User: The target is mitochondrial glutaredoxin-2 from Elasmobranchii: MVACLWCTHVSTRLPSVRMGQLFTKLPEAQREAALHFIRNQVVQNCVVIFSKTYCPYCAKAKGIFEEIGANFKAIELDQRKDGDHIQNTLAELTGARTVPRVFVNGKCIGGASDTHKLHSSGKLLPLVLRCSPPCKWDDSYSLPRSH

The starting binder is: SNYVEEFFKNIKFTPEEKEKIFKDIVEDYDEEELKDVVEWYQELVDNAEDEELKKKLQRFLDLLKEYLKELEEQQ

This is the structural model for those sequences.
Amino acid sequence: MVACLWCTHVSTRLPSVRMGQLFTKLPEAQREAALHFIRNQVVQNCVVIFSKTYCPYCAKAKGIFEEIGANFKAIELDQRKDGDHIQNTLAELTGARTVPRVFVNGKCIGGASDTHKLHSSGKLLPLVLRCSPPCKWDDSYSLPRSH
Amino acid sequence: SNYVEEFFKNIKFTPEEKEKIFKDIVEDYDEEELKDVVEWYQELVDNAEDEELKKKLQRFLDLLKEYLKELEEQQ
């Protein structure tokens, strides 16, 4: 009988908390679903761009991959009901919340400026050409900031 | 292919849509990045051939410019 009282009592003792605990307030199921979705996309596609349809930086990144003739999968977060959950989970995985968030061959290469730097130095196309799906998920994402 | 033009062609640009797009952009980008965004929208406006598209882009560009001006005045 005391179990109901314990659950209610514990629930009222955990009110507002600090910034790191704000991220732990995301429903665990929604965070795990977002992580599973991100992993599946990154494993199945050599190039994944997490994007928003009206973002010029996202359009620039897409244009770079078009220029080198690489196919890409764009995930338009602004057109998904779970878009905020995915974006927050990407921030946890990669250390940045901004779009575009670009993955090549299972690894985050960064955003628009990072993509442009790799392209202008001739390094982007070789990264894409090394890919053979299913791509290898980077296990370091399951750890606090791997680099 | 201009993904941003395609997006604006396909929406009515209601007050609710305008507010959502604006919030996403200003939440994601800092002041320097917003200056770049304004320049890109200015190019879209300048090059738009469809009058209705041009009007939507201009209205959104004006909103971004006003916000950027407010940020600069707070400094």

Reply: All structures and outcomes here are computed, and none has been tested experimentally.

User: Binder Tyr3 packs against target Ala59, Lys62 and Glu66, hydrogen-bonding to the last, and binder Asp36 hydrogen-bonds to target Tyr57. Is Tyr3Gln with Asp36Asn expected to keep, gain or lose binding?

Reply: Likely to keep it, so the starting design remains the incumbent. Gln3 gives up Glu66 but hydrogen-bonds to target Lys62 and the backbone of Lys52 and Thr53, which may compensate. Asn36 still bonds to Tyr57.

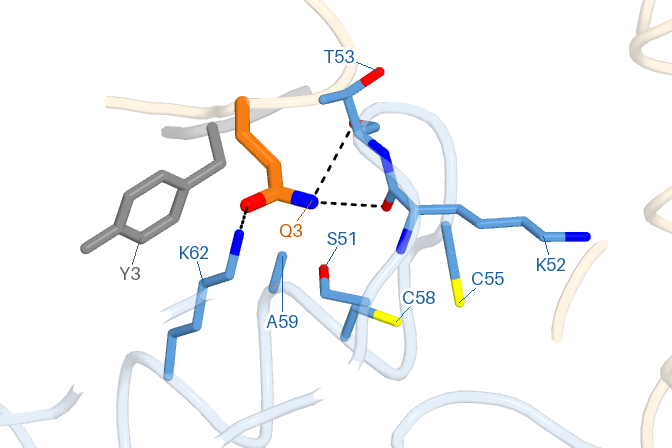
Tyr3Gln (old side chain gray, new orange) near target Lys52, Thr53, Ala59 and Lys62 (blue). These views use one predicted model apiece and draw its polar contacts as dashes; the text goes by what most predictions agree on, which may be fewer bonds.

User: Which direction does predicted binding move with Tyr3Phe plus Glu33Asp? Binder Glu33 rests against target Tyr57.

Reply: Downward, with no reliable pose. Phenylalanine lacks the hydroxyl for bonding to Glu66 and aspartate has less reach, but either edit could be responsible.

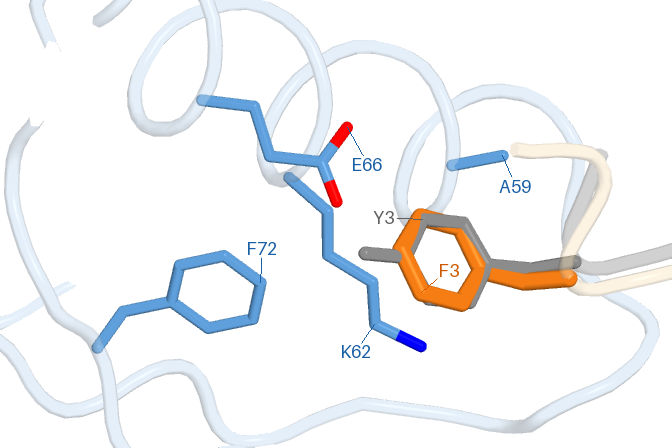
Tyr3Phe near target Ala59, Lys62, Glu66 and Phe72.

User: Binder Phe7 lies against target Thr53 and Tyr54, and binder Val37 against target Pro56 and Tyr57. Does Phe7Thr with Val37Ile render the binder less effective?

Reply: No, it is predicted to be more effective, and becomes the incumbent. Thr7 keeps both neighbors and adds hydrogen bonds to Thr53's side chain and backbone, while the larger Ile37 covers the same two rings. Polar pairing, fuller packing or both may help.

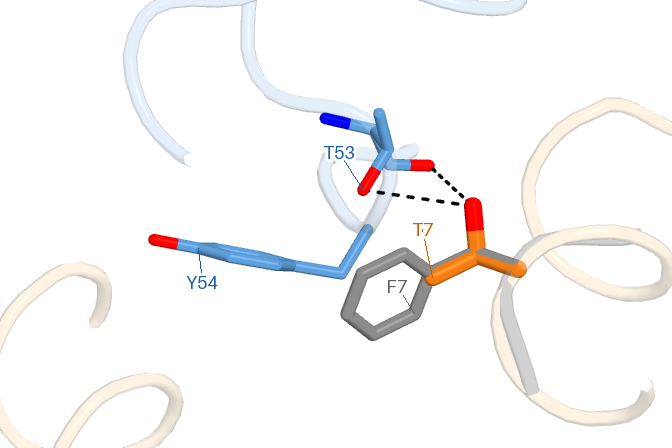
Phe7Thr near target Thr53 and Tyr54, with the old binder laid onto the new pose.

User: Binder Lys23 has no lasting target contact. Binder Asp24 packs against target Lys52 and Tyr54, salt-bridging the first and hydrogen-bonding the second. Gain, loss or no change from Lys23Phe with Asp24Asn?

Reply: A large predicted loss, without a dependable pose. Removing the charge that pairs with Lys52 is a plausible cause, though this variant cannot separate the edits.

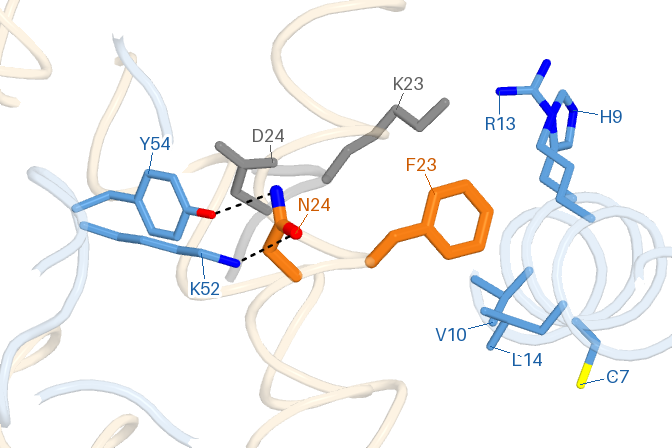
Asp24Asn and Lys23Phe, with target residues including Arg13, Lys52 and Tyr54.

User: Binder Ile21 touches target Tyr54. Should Ile21Trp keep, gain or lose binding?

Reply: Likely to lose a great deal, and the model settles on no pose. The bulky indole may not fit among its present neighbors.

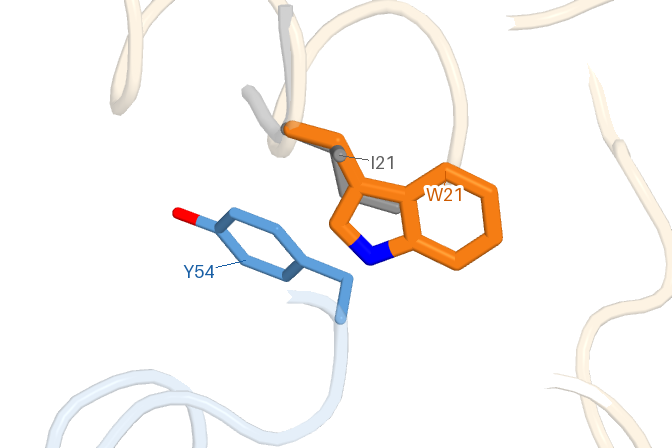
Ile21Trp beside target Tyr54.

User: Binder Tyr41 hydrogen-bonds to the backbone of target Tyr54 and packs against Pro56. Where does predicted binding move with Tyr41Phe?

Reply: Nowhere; it stays about flat, and the incumbent stands. Phe41 loses the hydrogen bond but still meets Pro56, so the hydroxyl seems dispensable.

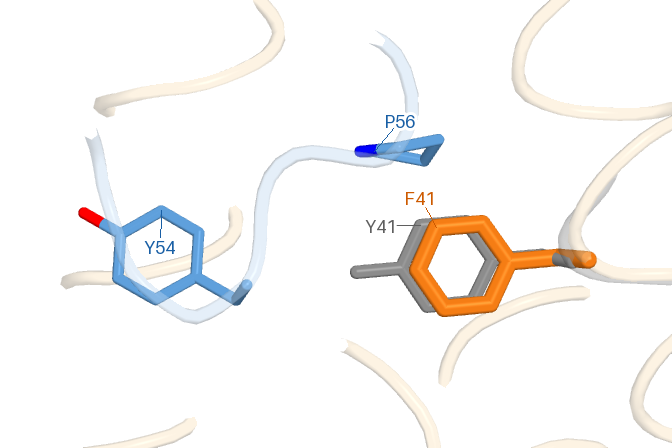
Tyr41Phe beside target Tyr54 and Pro56.

User: Does Asp24Ile with Glu70Pro make the binder less effective? Besides replacing the partner of Lys52 and Tyr54, it alters a fourth-helix residue that has no regular target contact.

Reply: Yes, far less effective in the prediction, with no trustworthy pose. Isoleucine cannot make aspartate's polar bonds, and proline can disrupt a helix, so both are suspects.

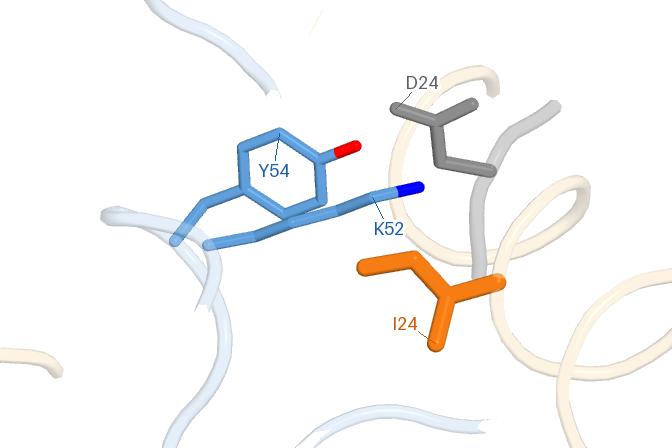
Asp24Ile beside target Lys52 and Tyr54.

User: Gain, loss or no change from Asp24Asn alone, at that same spot between Lys52 and Tyr54?

Reply: A large predicted loss. Asn24 keeps the Tyr54 hydrogen bond but loses Lys52, and binder Thr7's contacts thin out. Since the two side chains are nearly the same shape, the negative charge appears to be what matters.

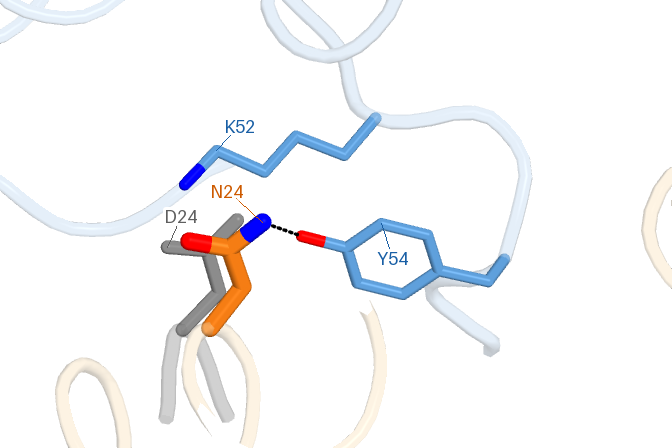
Asp24Asn beside target Lys52 and Tyr54.

User: Binder Ile25 packs against target Tyr54, while binder Leu71 makes no consistent target contact. Is Ile25Met with Leu71Tyr expected to keep, gain or lose binding?

Reply: Likely to lose heavily, and no convincing pose emerges. Flexible methionine may support Tyr54 less well, or Tyr71 may disturb the binder's fold.

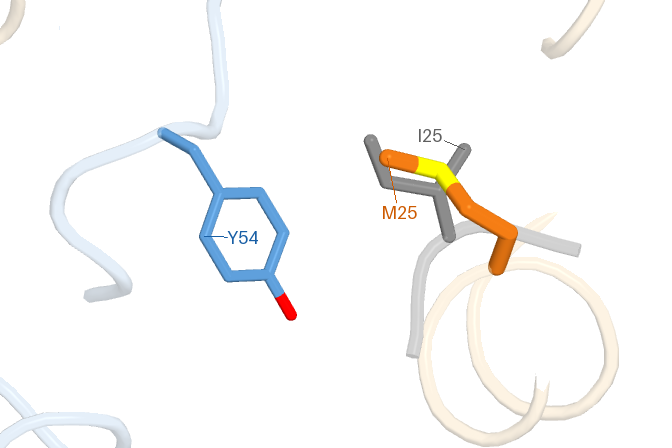
Ile25Met beside target Tyr54.

User: Which way does predicted binding go with Ile21Asp, replacing another of Tyr54's packing partners?

Reply: Sharply downward, with the binder's placement uncertain. A short, charged side chain probably makes a poor substitute for nonpolar surface against that ring.

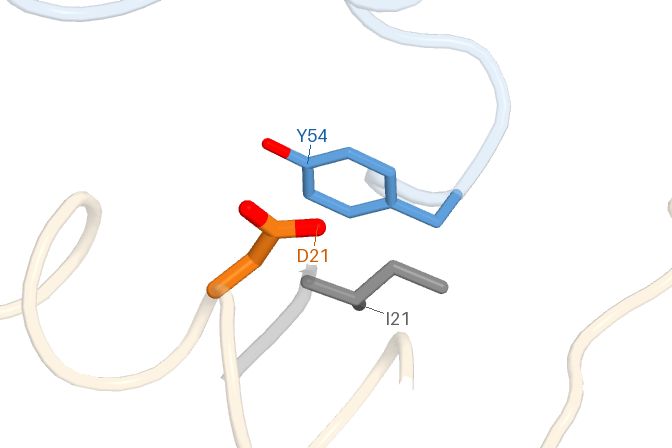
Ile21Asp beside target Tyr54.

User: Binder Phe8 only grazes target Tyr54, and Lys23 has no steady partner on the target. Does Phe8Tyr with Lys23Tyr render the binder less effective?

Reply: Yes, it is predicted to be much less effective, with no reliable pose. The contacts do not explain why.

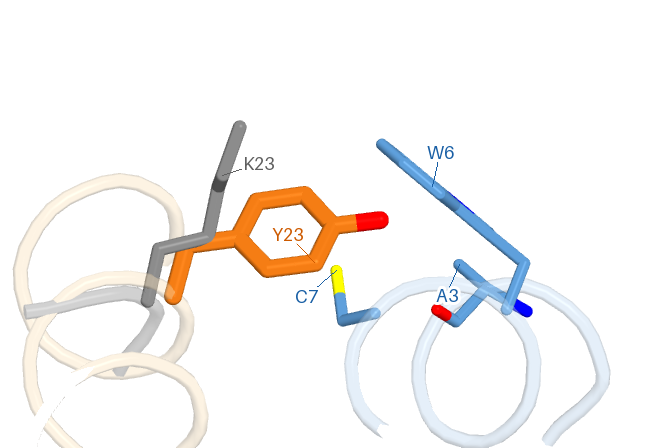
Lys23Tyr near target Ala3, Trp6 and Cys7, with the variant laid onto the earlier design's pose.

User: Gain, loss or no change from Asp24Ser with Glu27Gln? Unlike Asp24, with its bonds to Lys52 and Tyr54, binder Glu27 holds no stable target contact.

Reply: A large predicted loss, with no clear pose. Both edits remove negative charge, and the result fits a need for the Lys52 salt bridge, though Gln27 may contribute.

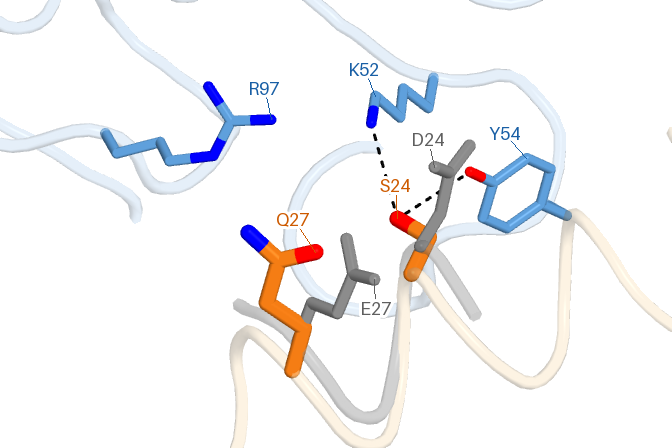
Asp24Ser and Glu27Gln near target Lys52, Tyr54 and Arg97.

User: Binder Trp40 lies against target Pro56, Tyr57 and Lys60. Should Trp40Tyr keep, gain or lose binding?

Reply: Likely to gain, and this variant becomes the incumbent. Tyr40 keeps Pro56 and Lys60 but leaves Tyr57, and binder Asp28 loses its salt bridge to target Lys52. The smaller ring may fit more comfortably, but the contacts do not account for the gain.

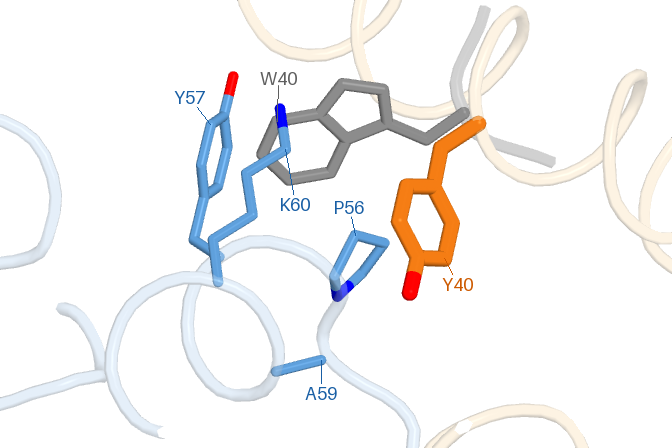
Trp40Tyr near target Pro56, Tyr57, Ala59 and Lys60.

User: Ile21 still touches target Tyr54, and Ile37 touches Pro56 and Tyr57. Which direction does predicted binding move with Ile21Trp plus Ile37Phe?

Reply: Upward, giving a new incumbent. The pose shifts: Trp21 packs against Tyr54 and hydrogen-bonds to target Asp78, Phe37 spans Tyr54, Pro56 and Tyr57, and binder Lys20 salt-bridges target Asp84. Ile21Trp alone fares badly in the earlier design, so Phe37, Tyr40 or both may allow a pose that accommodates the indole.

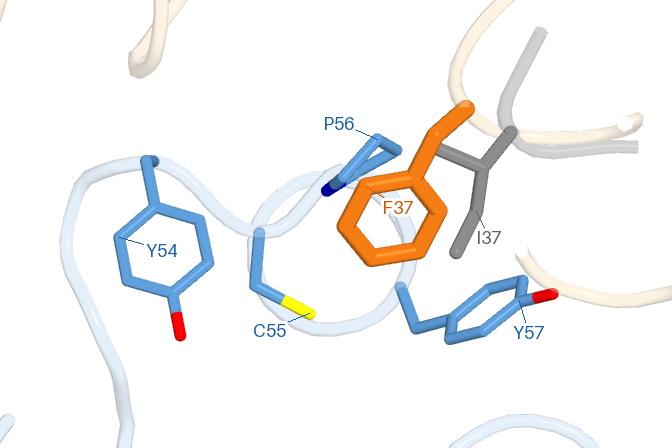
Ile37Phe near target Tyr54, Cys55, Pro56 and Tyr57.

User: Ile25 sits against target Tyr54, and Asp36 now both packs against and hydrogen-bonds to Tyr57. Does Ile25Phe with Asp36Glu make the binder less effective?

Reply: Yes, far less effective as modelled. Phe25 reaches Pro56 too and Glu36 keeps the hydrogen bond, but Lys20 loses target Asp78 and Asp84, and Asp24 stops packing against Lys52. Either longer side chain might be displacing the binder.

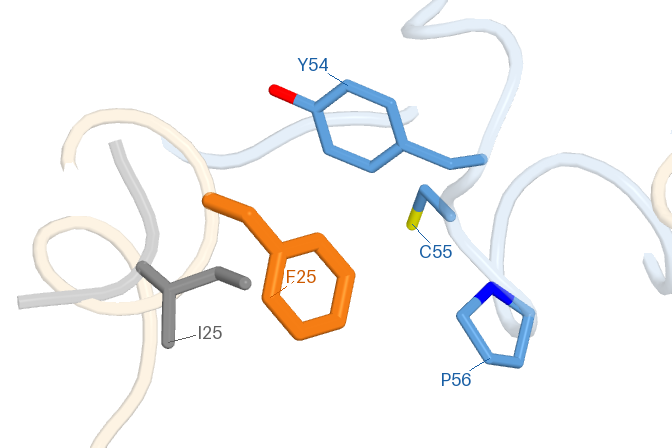
Ile25Phe near target Tyr54, Cys55 and Pro56.

User: Gain, loss or no change from Asp36Asn alone, at that Tyr57 contact?

Reply: Essentially no predicted change, so the incumbent stays. Asn36 keeps the hydrogen bond, although its packing and Lys20's salt bridge disappear. Charge seems unnecessary at position 36.

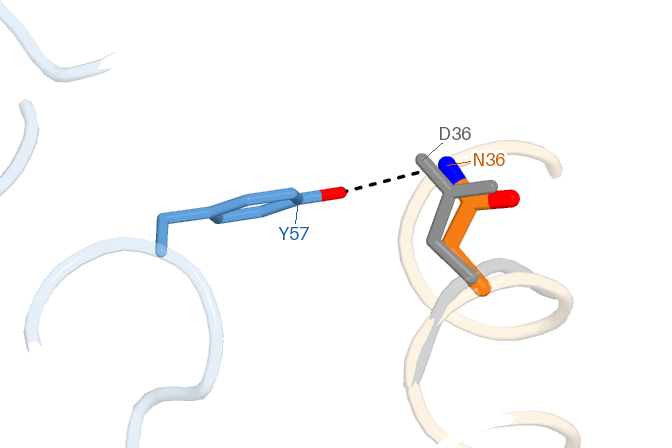
Asp36Asn beside target Tyr57.

User: Is Ile25Phe alone, against Tyr54, expected to keep, gain or lose binding?

Reply: Likely to lose a great deal. Phe25 again adds Pro56, but neighboring Asp24 loses its packing and salt bridge with Lys52. The ring probably pushes that pair apart, and this edit does the damage without Glu36.

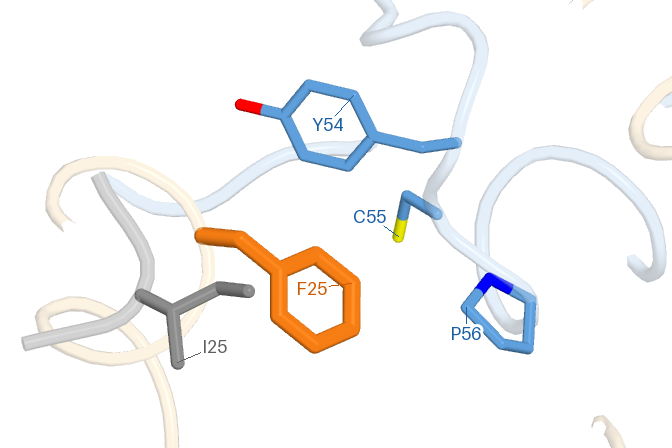
Ile25Phe as a single edit, near target Tyr54, Cys55 and Pro56.

User: Which design is best overall?

Reply: The incumbent carrying Phe7Thr, Ile21Trp, Val37Phe (by way of isoleucine) and Trp40Tyr. It is predicted to bind far better than the starting design, with a confidently modelled interface: SNYVEETFKNIKFTPEEKEKWFKDIVEDYDEEELKDFVEYYQELVDNAEDEELKKKLQRFLDLLKEYLKELEEQQ

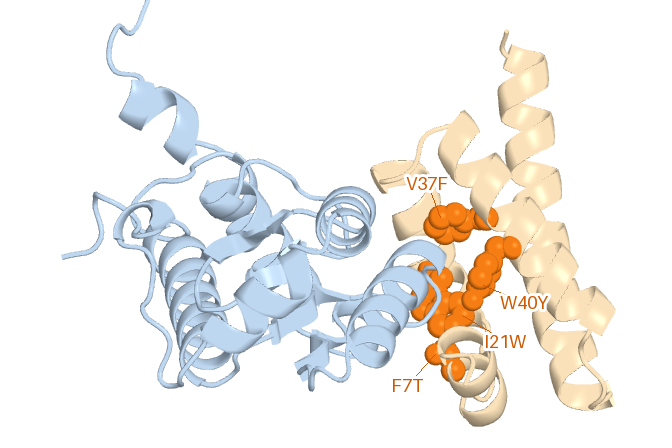
The final complex, with the target pale blue, the binder pale orange and side chains that differ from the start as orange spheres.

User: What does this target want from a binder?

Reply: The predictions favor enclosing target Tyr54 with nonpolar side chains at binder positions 21, 25 and 37, next to a negative charge at 24 that pairs with target Lys52. Isoleucine suits 25, while tryptophan at 21 is favored only in the design that also has Phe37 and Tyr40.

Over target Pro56, they favor aromatic rings: tyrosine rather than tryptophan at 40, and tyrosine or phenylalanine at 41. Around the edges, the best design uses hydrogen-bonding side chains: Thr7 for target Thr53, Tyr3 for Glu66 and Asp36 for Tyr57, with Gln3 and Asn36 tolerated. Its Asp28 also salt-bridges target Lys52 and Arg97, though no edit tests that position.

The predictions argue against neutralizing Asp24, putting aspartate at 21 or crowding 25 with phenylalanine, whose extra contact comes at the expense of the Lys52 pairing next door.